Student: The target is an HTH lysR-type domain-containing protein from Halomonas: MSRIPFPPLNTLRAFEAAARLGSFASAAQELSLTPAAVSHRIKELEGRLDIALFVRLPRGVLLTESGRRYYGRLSNVFTQIEQATKELRQQGVDGPLTLSAPHSFIH

The starting minibinder is: EEEDEDEDEEEDELFLKALGFYLKRAAEEQGKLNDDDLRQVRRGIKILKKDKKLFDKMYNHIKKHDSKETFEYFKKLIKQ

This is the structural model for those sequences.
């Protein structure tokens, strides 16, 4: 069974970062891209969906209602990926006991 | 007619709808916006303070199409 097609992951990453950070410049810094590259990837995403996700004005950007809803779903997905990666790295460094003694706990 | 003006008008309309959405949520939920939504409201207001033409469009849009509560909330925000 083939997987259901979805937008290119790089466009989703660019959108999620820009939505979370509130600017294309900040997203570009996080992703090691230029702001123009971030904007282009998000325009590609919008074109594939035929839905505007950002308002673009000379003085800044604003998330549309559709963009807000999509960001809410994608934010959870990328948070889970990040958490899984961190857990894997922590197991590789100290093994299973690292997660039982976080810095902020008394124990 | 003119391509650049048409694109600007379309983007302005997207802005009015997007910020209007956030302001309506804030008024209806009595300030129960999460941090992400509050950030969008503040960003939208900051854009308005730097663009008089867009500000006038937004003011007229809310006054014409939105509830009294939403309009009063908007007026409170632009005074900050």
């Amino acid at each position: 069974m083939s997987r259901i097609p979805f937008p290119p992951l790089n466009t989703l990453r660019a959108f999620e970062a820009a939505a979370r950070l509130g600017s294309f410049a900040s997203a570009a810094q996080e992703l090691s891209l230029t702001p123009a590259a971030v904007s282009h990837r998000i325009k590609e995403l919008e074109g594939r969906l035929d839905i505007a996700l950002f308002v673009r004005l000379p003085r800044g950007v604003l998330l549309t209602e559709s963009g807000r809803r999509y960001y809410g779903r994608l934010s959870n997905v990328f948070t889970q990926i990040e958490q899984a990666t961190k857990e894997l790295r922590q197991q590789g460094v100290d093994g299973p006991l690292t997660l039982s003694a976080p810095h902020s706990f008394i124990h | 007619e003119e391509e650049d003006e048409d694109e600007d008008e379309e983007e302005d309309e997207l802005f009015l709808k997007a910020l209007g959405f956030y302001l309506k949520r804030a008024a209806e939920e009595q300030g129960k916006l999460n941090d992400d939504d509050l950030r969008q409201v503040r960003r939208g207001i900051k854009i308005l303070k730097k663009d008089k033409k867009l500000f006038d469009k937004m003011y007229n849009h809310i006054k014409k199409h939105d509830s009294k509560e939403t309009f009063e909330y908007f007026k409170k925000l632009i005074k900050q």

Tutor: Every structure and binding outcome here is a prediction, not an experimental measurement.

Student: Does Q40L weaken or strengthen the binder's predicted association with the target?

Tutor: It weakens it greatly. In the parent, the best design so far, Q40 on helix 2 rests against target L62 and hydrogen-bonds to the backbone of target L63. Leucine cannot make that bond, which may be why the mutant has no reliable binding pose.

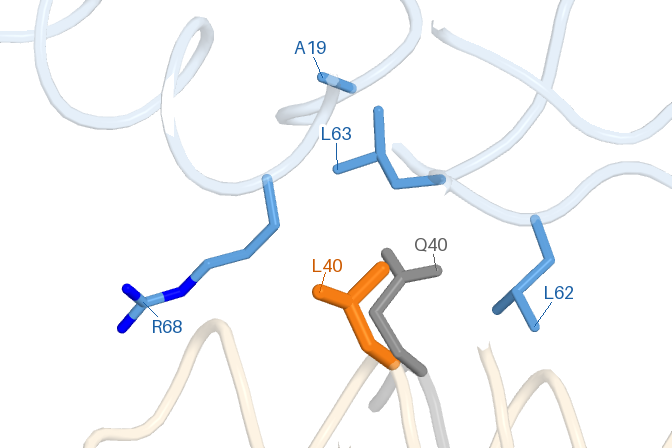
Q40L, with the old side chain gray, the new one orange, and target A19, L62, L63 and R68 blue. Only one of the repeated predictions is pictured each time, with dashes for its possible hydrogen bonds; the discussion ignores those that don't recur across predictions.

Student: Is R43F a good or bad idea for predicted binding?

Tutor: A bad one; it drops. Binder R43, on helix 2, touches target G22 and hydrogen-bonds to its backbone. Phenylalanine instead lies against target L57 and R59 through L62. It reaches more residues, but the rigid ring may fit this surface poorly.

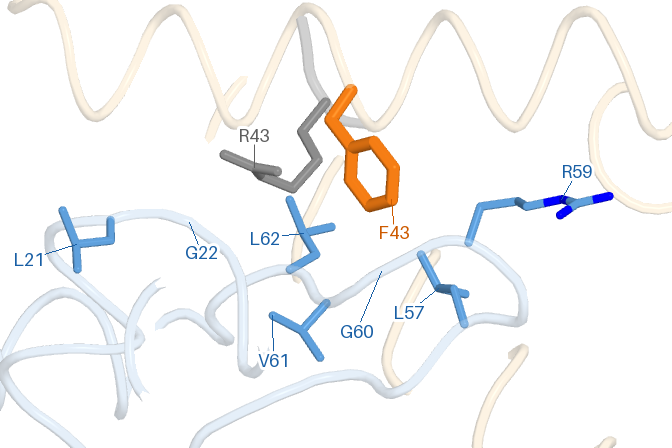
R43F among target G22, L57, R59, G60, V61 and L62.

Student: Does D12P impair predicted binding?

Tutor: Yes, it does. Either residue only grazes target L57, so direct contact explains little. Proline may distort helix 1. Elsewhere, binder R43 loses its bond to target G22, while binder Q40 gains packing against target L63.

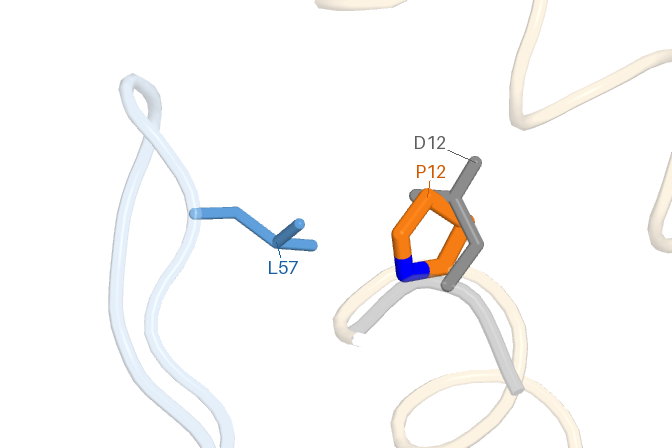
D12P beside target L57.

Student: Up, down or flat: where does D37E send predicted binding?

Tutor: Far down. Binder D37, on helix 2, lies against target R68 and forms a salt bridge with it. Glutamate keeps the charge, yet the mutant cannot be placed on the target with confidence. The site probably needs aspartate's shorter reach.

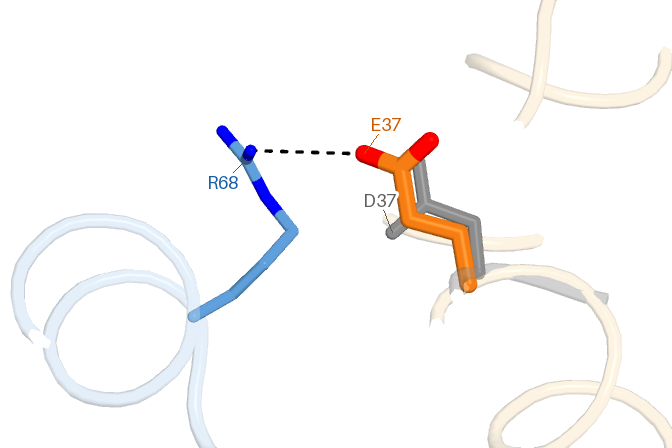
D37E beside target R68.

Student: Is E11Y expected to loosen or tighten the binder's grip?

Tutor: To loosen it sharply. Binder E11, on helix 1, lies along the target's V55, R56 and L57 strand and hydrogen-bonds to the R56 backbone. Tyrosine merely brushes these residues and loses the bond, perhaps because its ring cannot put a polar group in the same spot.

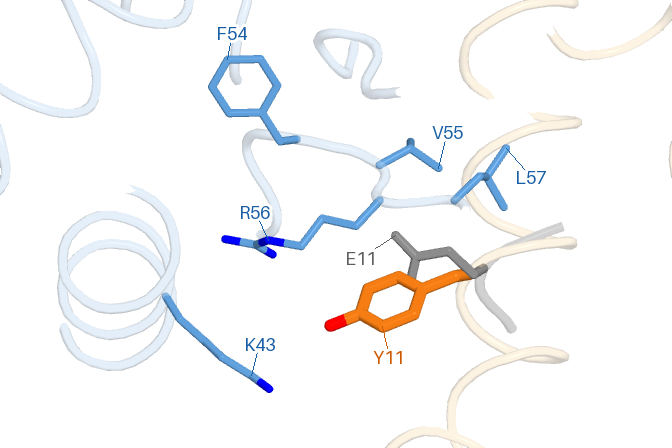
E11Y near target V55, R56 and L57.

Student: Does L14I+A18E+L19F+R39M show higher predicted affinity than the parent?

Tutor: No, lower. Binder I14 keeps target V55 but loses A52, and M39 gives up a faint contact with target R20. Binder E18 now meets target V55 and T64 and bonds to the E65 backbone, while F19 settles against target L62. However, binder F21 leaves target R68, and other contacts shift. No single mutation can be blamed.

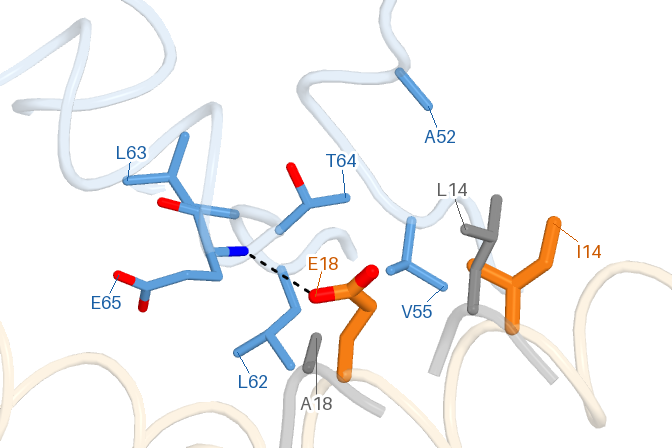
A18E and L14I near target A52, V55, T64 and E65.

Student: Does F15Y+R25Q+D37N+R43K strengthen or weaken the modelled association?

Tutor: It weakens it severely, leaving no trustworthy pose. R25Q removes a positive charge near target R68, but D37N removes the charge that paired with that arginine. R43K changes the residue bonded to target G22, and F15Y adds a hydroxyl against a hydrophobic patch. Their effects cannot be separated here.

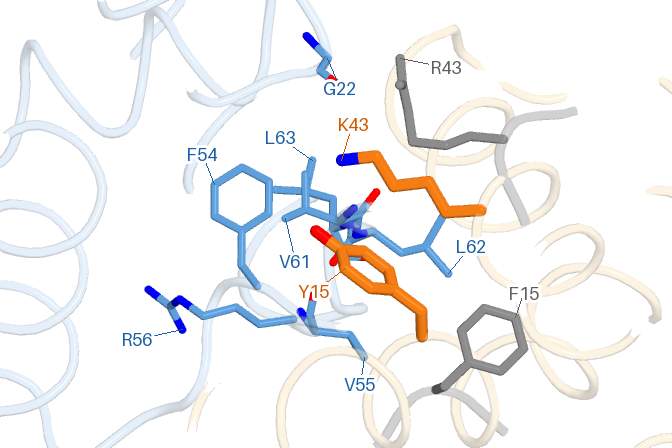
F15Y and R43K laid onto the parent's pose, near target G22, V55 and L62.

Student: And F15Y alone, good or bad for predicted binding?

Tutor: Very bad, again with no dependable pose. Binder F15, on helix 1, nestles against target V55, L57 and L62, which probably leave a hydroxyl without room or a partner. This mutation alone could account for the previous result.

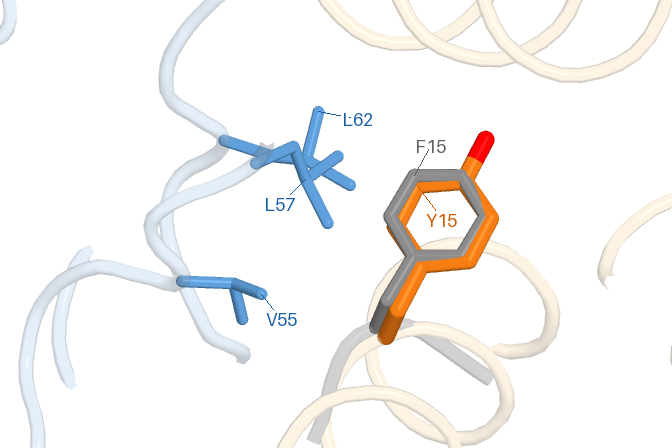
F15Y against target V55, L57 and L62.

Student: Is E11Q predicted to impair binding?

Tutor: No, it improves it, and this mutant becomes the parent. Glutamine keeps the packing and backbone hydrogen bond at target R56, though it no longer packs against target V55 and L57. A neutral amide of glutamate's length may suit that backbone better and cost less to strip of water.

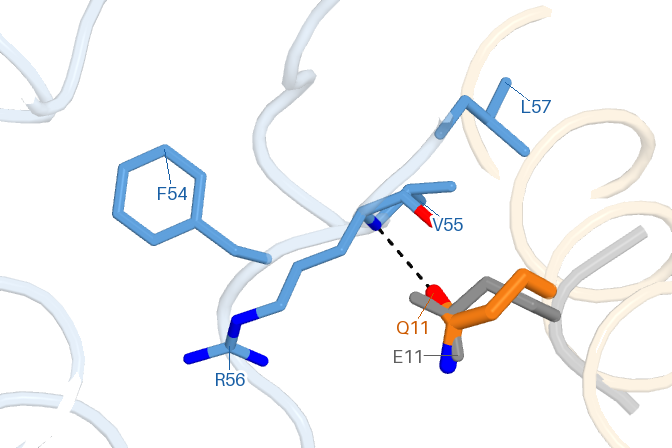
E11Q beside target F54, V55, R56 and L57.

Student: Does R43A move predicted binding up, down or neither?

Tutor: Neither, so R43 stays. In this parent it touches target G22 and L62, whereas alanine only skims target V61 and L62. Binder R39 picks up a bond to the target's R20 backbone, which may compensate. The arginine at 43 seems dispensable, suggesting that phenylalanine's trouble was its own shape.

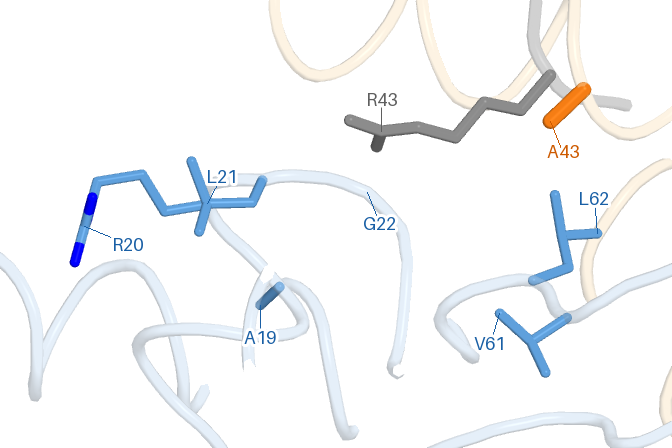
R43A near target G22, V61 and L62.

Student: What does D12F+D37Q+R39K+R43L do to the predicted grip?

Tutor: It weakens it greatly. Binder Q37 loses the salt bridge and scarcely reaches target R68. Binder F12 makes no lasting contact, K39 still grazes target R20, and L43 keeps target L62 but not G22. Binder F21 also comes away from target E65 and R68, and binder Y22 loses its bond to target L63. The missing salt bridge is a plausible cause, but it is not isolated.

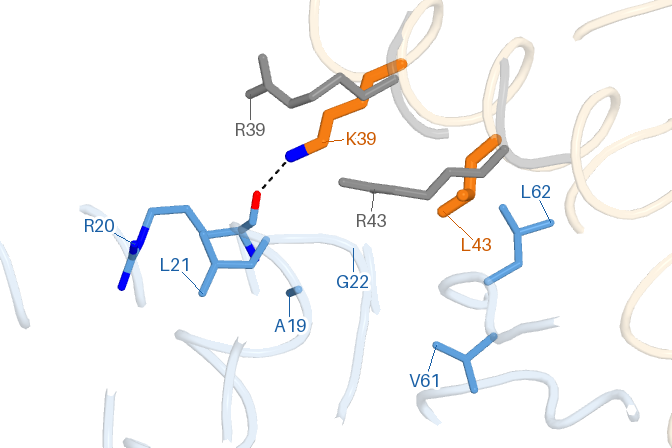
R43L and R39K near target R20, G22 and L62.

Student: Does F15N enhance predicted affinity over the parent?

Tutor: No, it diminishes it drastically, and no convincing pose emerges. Small, polar asparagine is a poor substitute for a ring covering target V55, L57 and L62. Together with tyrosine, it suggests that this patch needs a fully nonpolar partner.

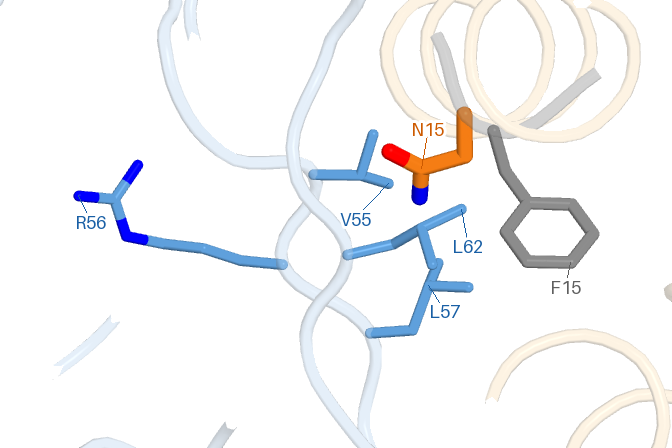
F15N laid onto the parent's pose, near target V55, L57 and L62.

Student: Does R39H weaken or strengthen the computed association?

Tutor: It does neither, and the parent stands. Binder R39, on helix 2, only brushes target R20, and histidine has no consistent contact, so there is little to lose. Binder I47 also slips off target R59 without evident cost.

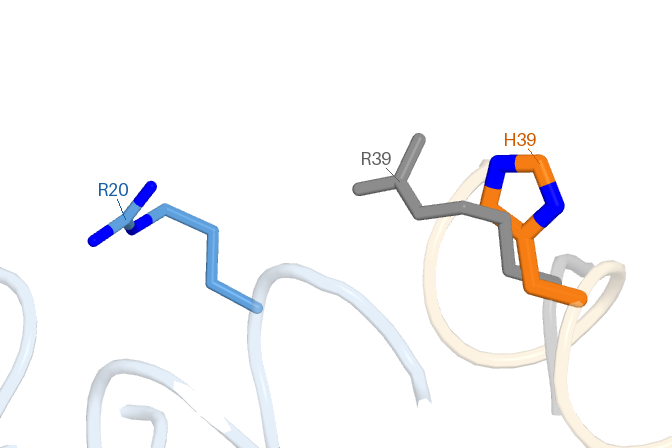
R39H near target R20.

Student: Is D36L a good idea for predicted binding?

Tutor: Yes, it rises, and the mutation is kept. Binder D36, on helix 2, hardly reaches target Y71, while leucine fits against both target L63 and Y71. Offering these hydrophobic side chains a nonpolar neighbour probably explains the gain. Binder R39 also bonds to the target's R20 backbone, though binder I47 loses target R59.

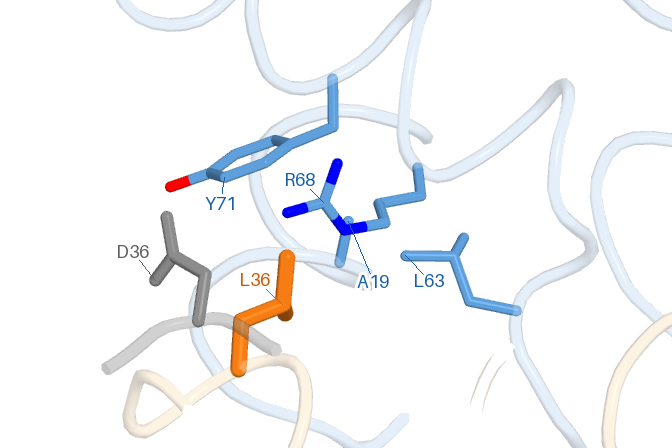
D36L beside target L63 and Y71.

Student: Does E7V+D12V+E29N+K50Q impair modelled binding?

Tutor: No, it improves it, and all four enter the parent. Binder V7, in a loop, loses a faint contact with target K43. On helix 1, V12 still grazes target L57, and position 29 still has no regular contact. On helix 2, Q50 lies against target R59 as lysine did, without the like charge. The contacts hardly change, so they neither explain the gain nor single out a mutation.

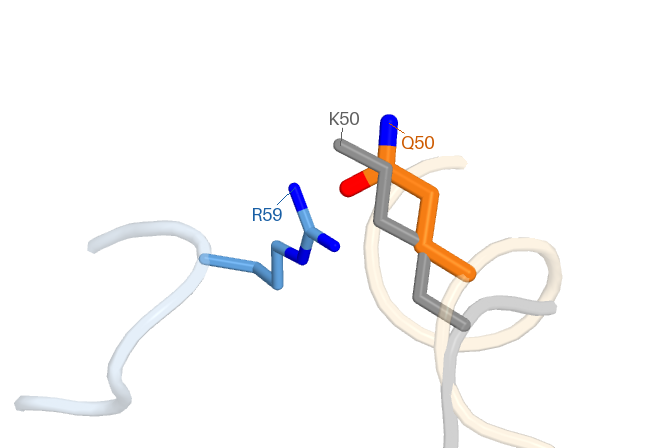
K50Q beside target R59.

Student: For Q50E, is predicted binding up, down or flat?

Tutor: Flat, so Q50 remains. Glutamate replaces packing against target R59 with a salt bridge, while binder Y22 loses packing against target L63. A charge pair on a loop may gain little over each partner's interactions with water.

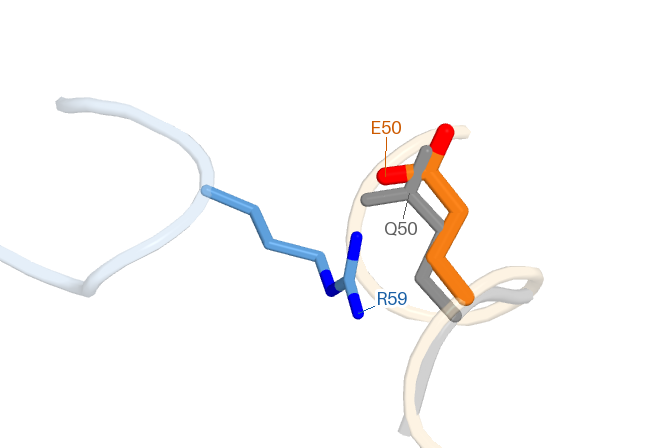
Q50E beside target R59.

Student: Is Q11D+D37W+R39L+Q40F expected to strengthen or weaken the grip?

Tutor: To weaken it greatly. The shorter binder D11 loses the bond to target R56, and L39 loses backbone bonds to target A19 and R20. Binder W37 touches target R68 but cannot form a salt bridge. Binder F40 meets target L63, R68 and Y71 but gives up the L63 backbone bond. The new packing apparently cannot replace these polar contacts, though no one loss is isolated.

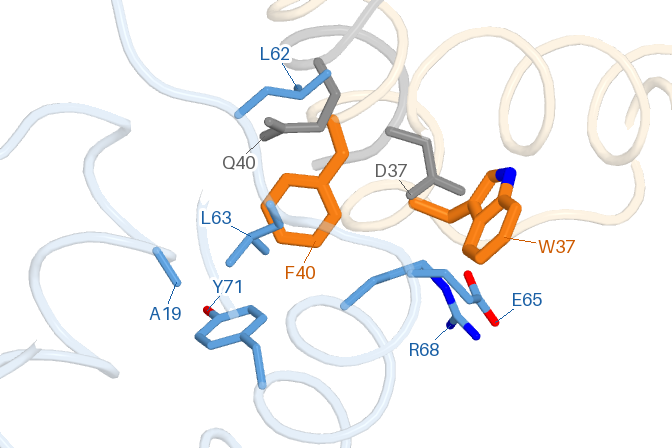
Q40F and D37W near target L62, L63, R68 and Y71.

Student: Which design comes out best overall?

Tutor: The one carrying E7V+E11Q+D12V+E29N+D36L+K50Q. It is predicted to bind far better than the start, with a confidently modelled interface: EEEDEDVDEEQVELFLKALGFYLKRAAENQGKLNDLDLRQVRRGIKILKQDKKLFDKMYNHIKKHDSKETFEYFKKLIKQ

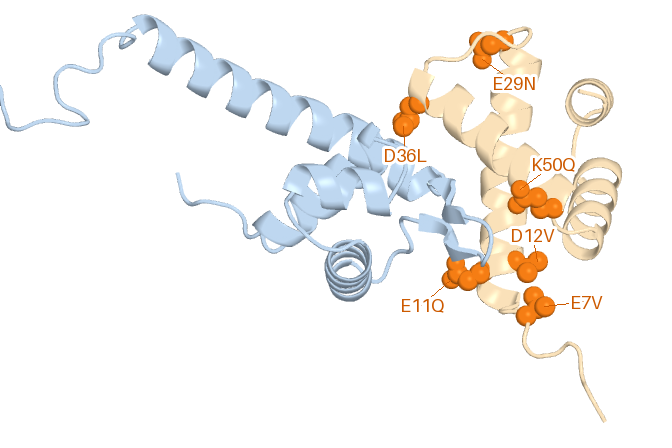
The final complex, with the target pale blue, the binder pale orange and the changed side chains as orange spheres.

Student: What does this target want from a binder?

Tutor: The predictions favor hydrophobic packing held in place by well-fitted polar contacts. On the nonpolar side, they favor phenylalanine at binder position 15 for target V55, L57 and L62, and leucine at 36 for target L63 and Y71. On the polar side, they favor glutamine at 11 and 40 for the backbones of target R56 and L63, and aspartate at 37 for target R68.

Binder L14, F21, Y22 and I47 also line the interface, though none is tested by a single mutation. Positions 39, 43 and 50 tolerate histidine, alanine and glutamate respectively.

The predictions argue against polar groups at 15, proline at 12, tyrosine at 11, phenylalanine at 43, a longer acid at 37, and trading the hydrogen bond at 40 for a hydrophobic side chain.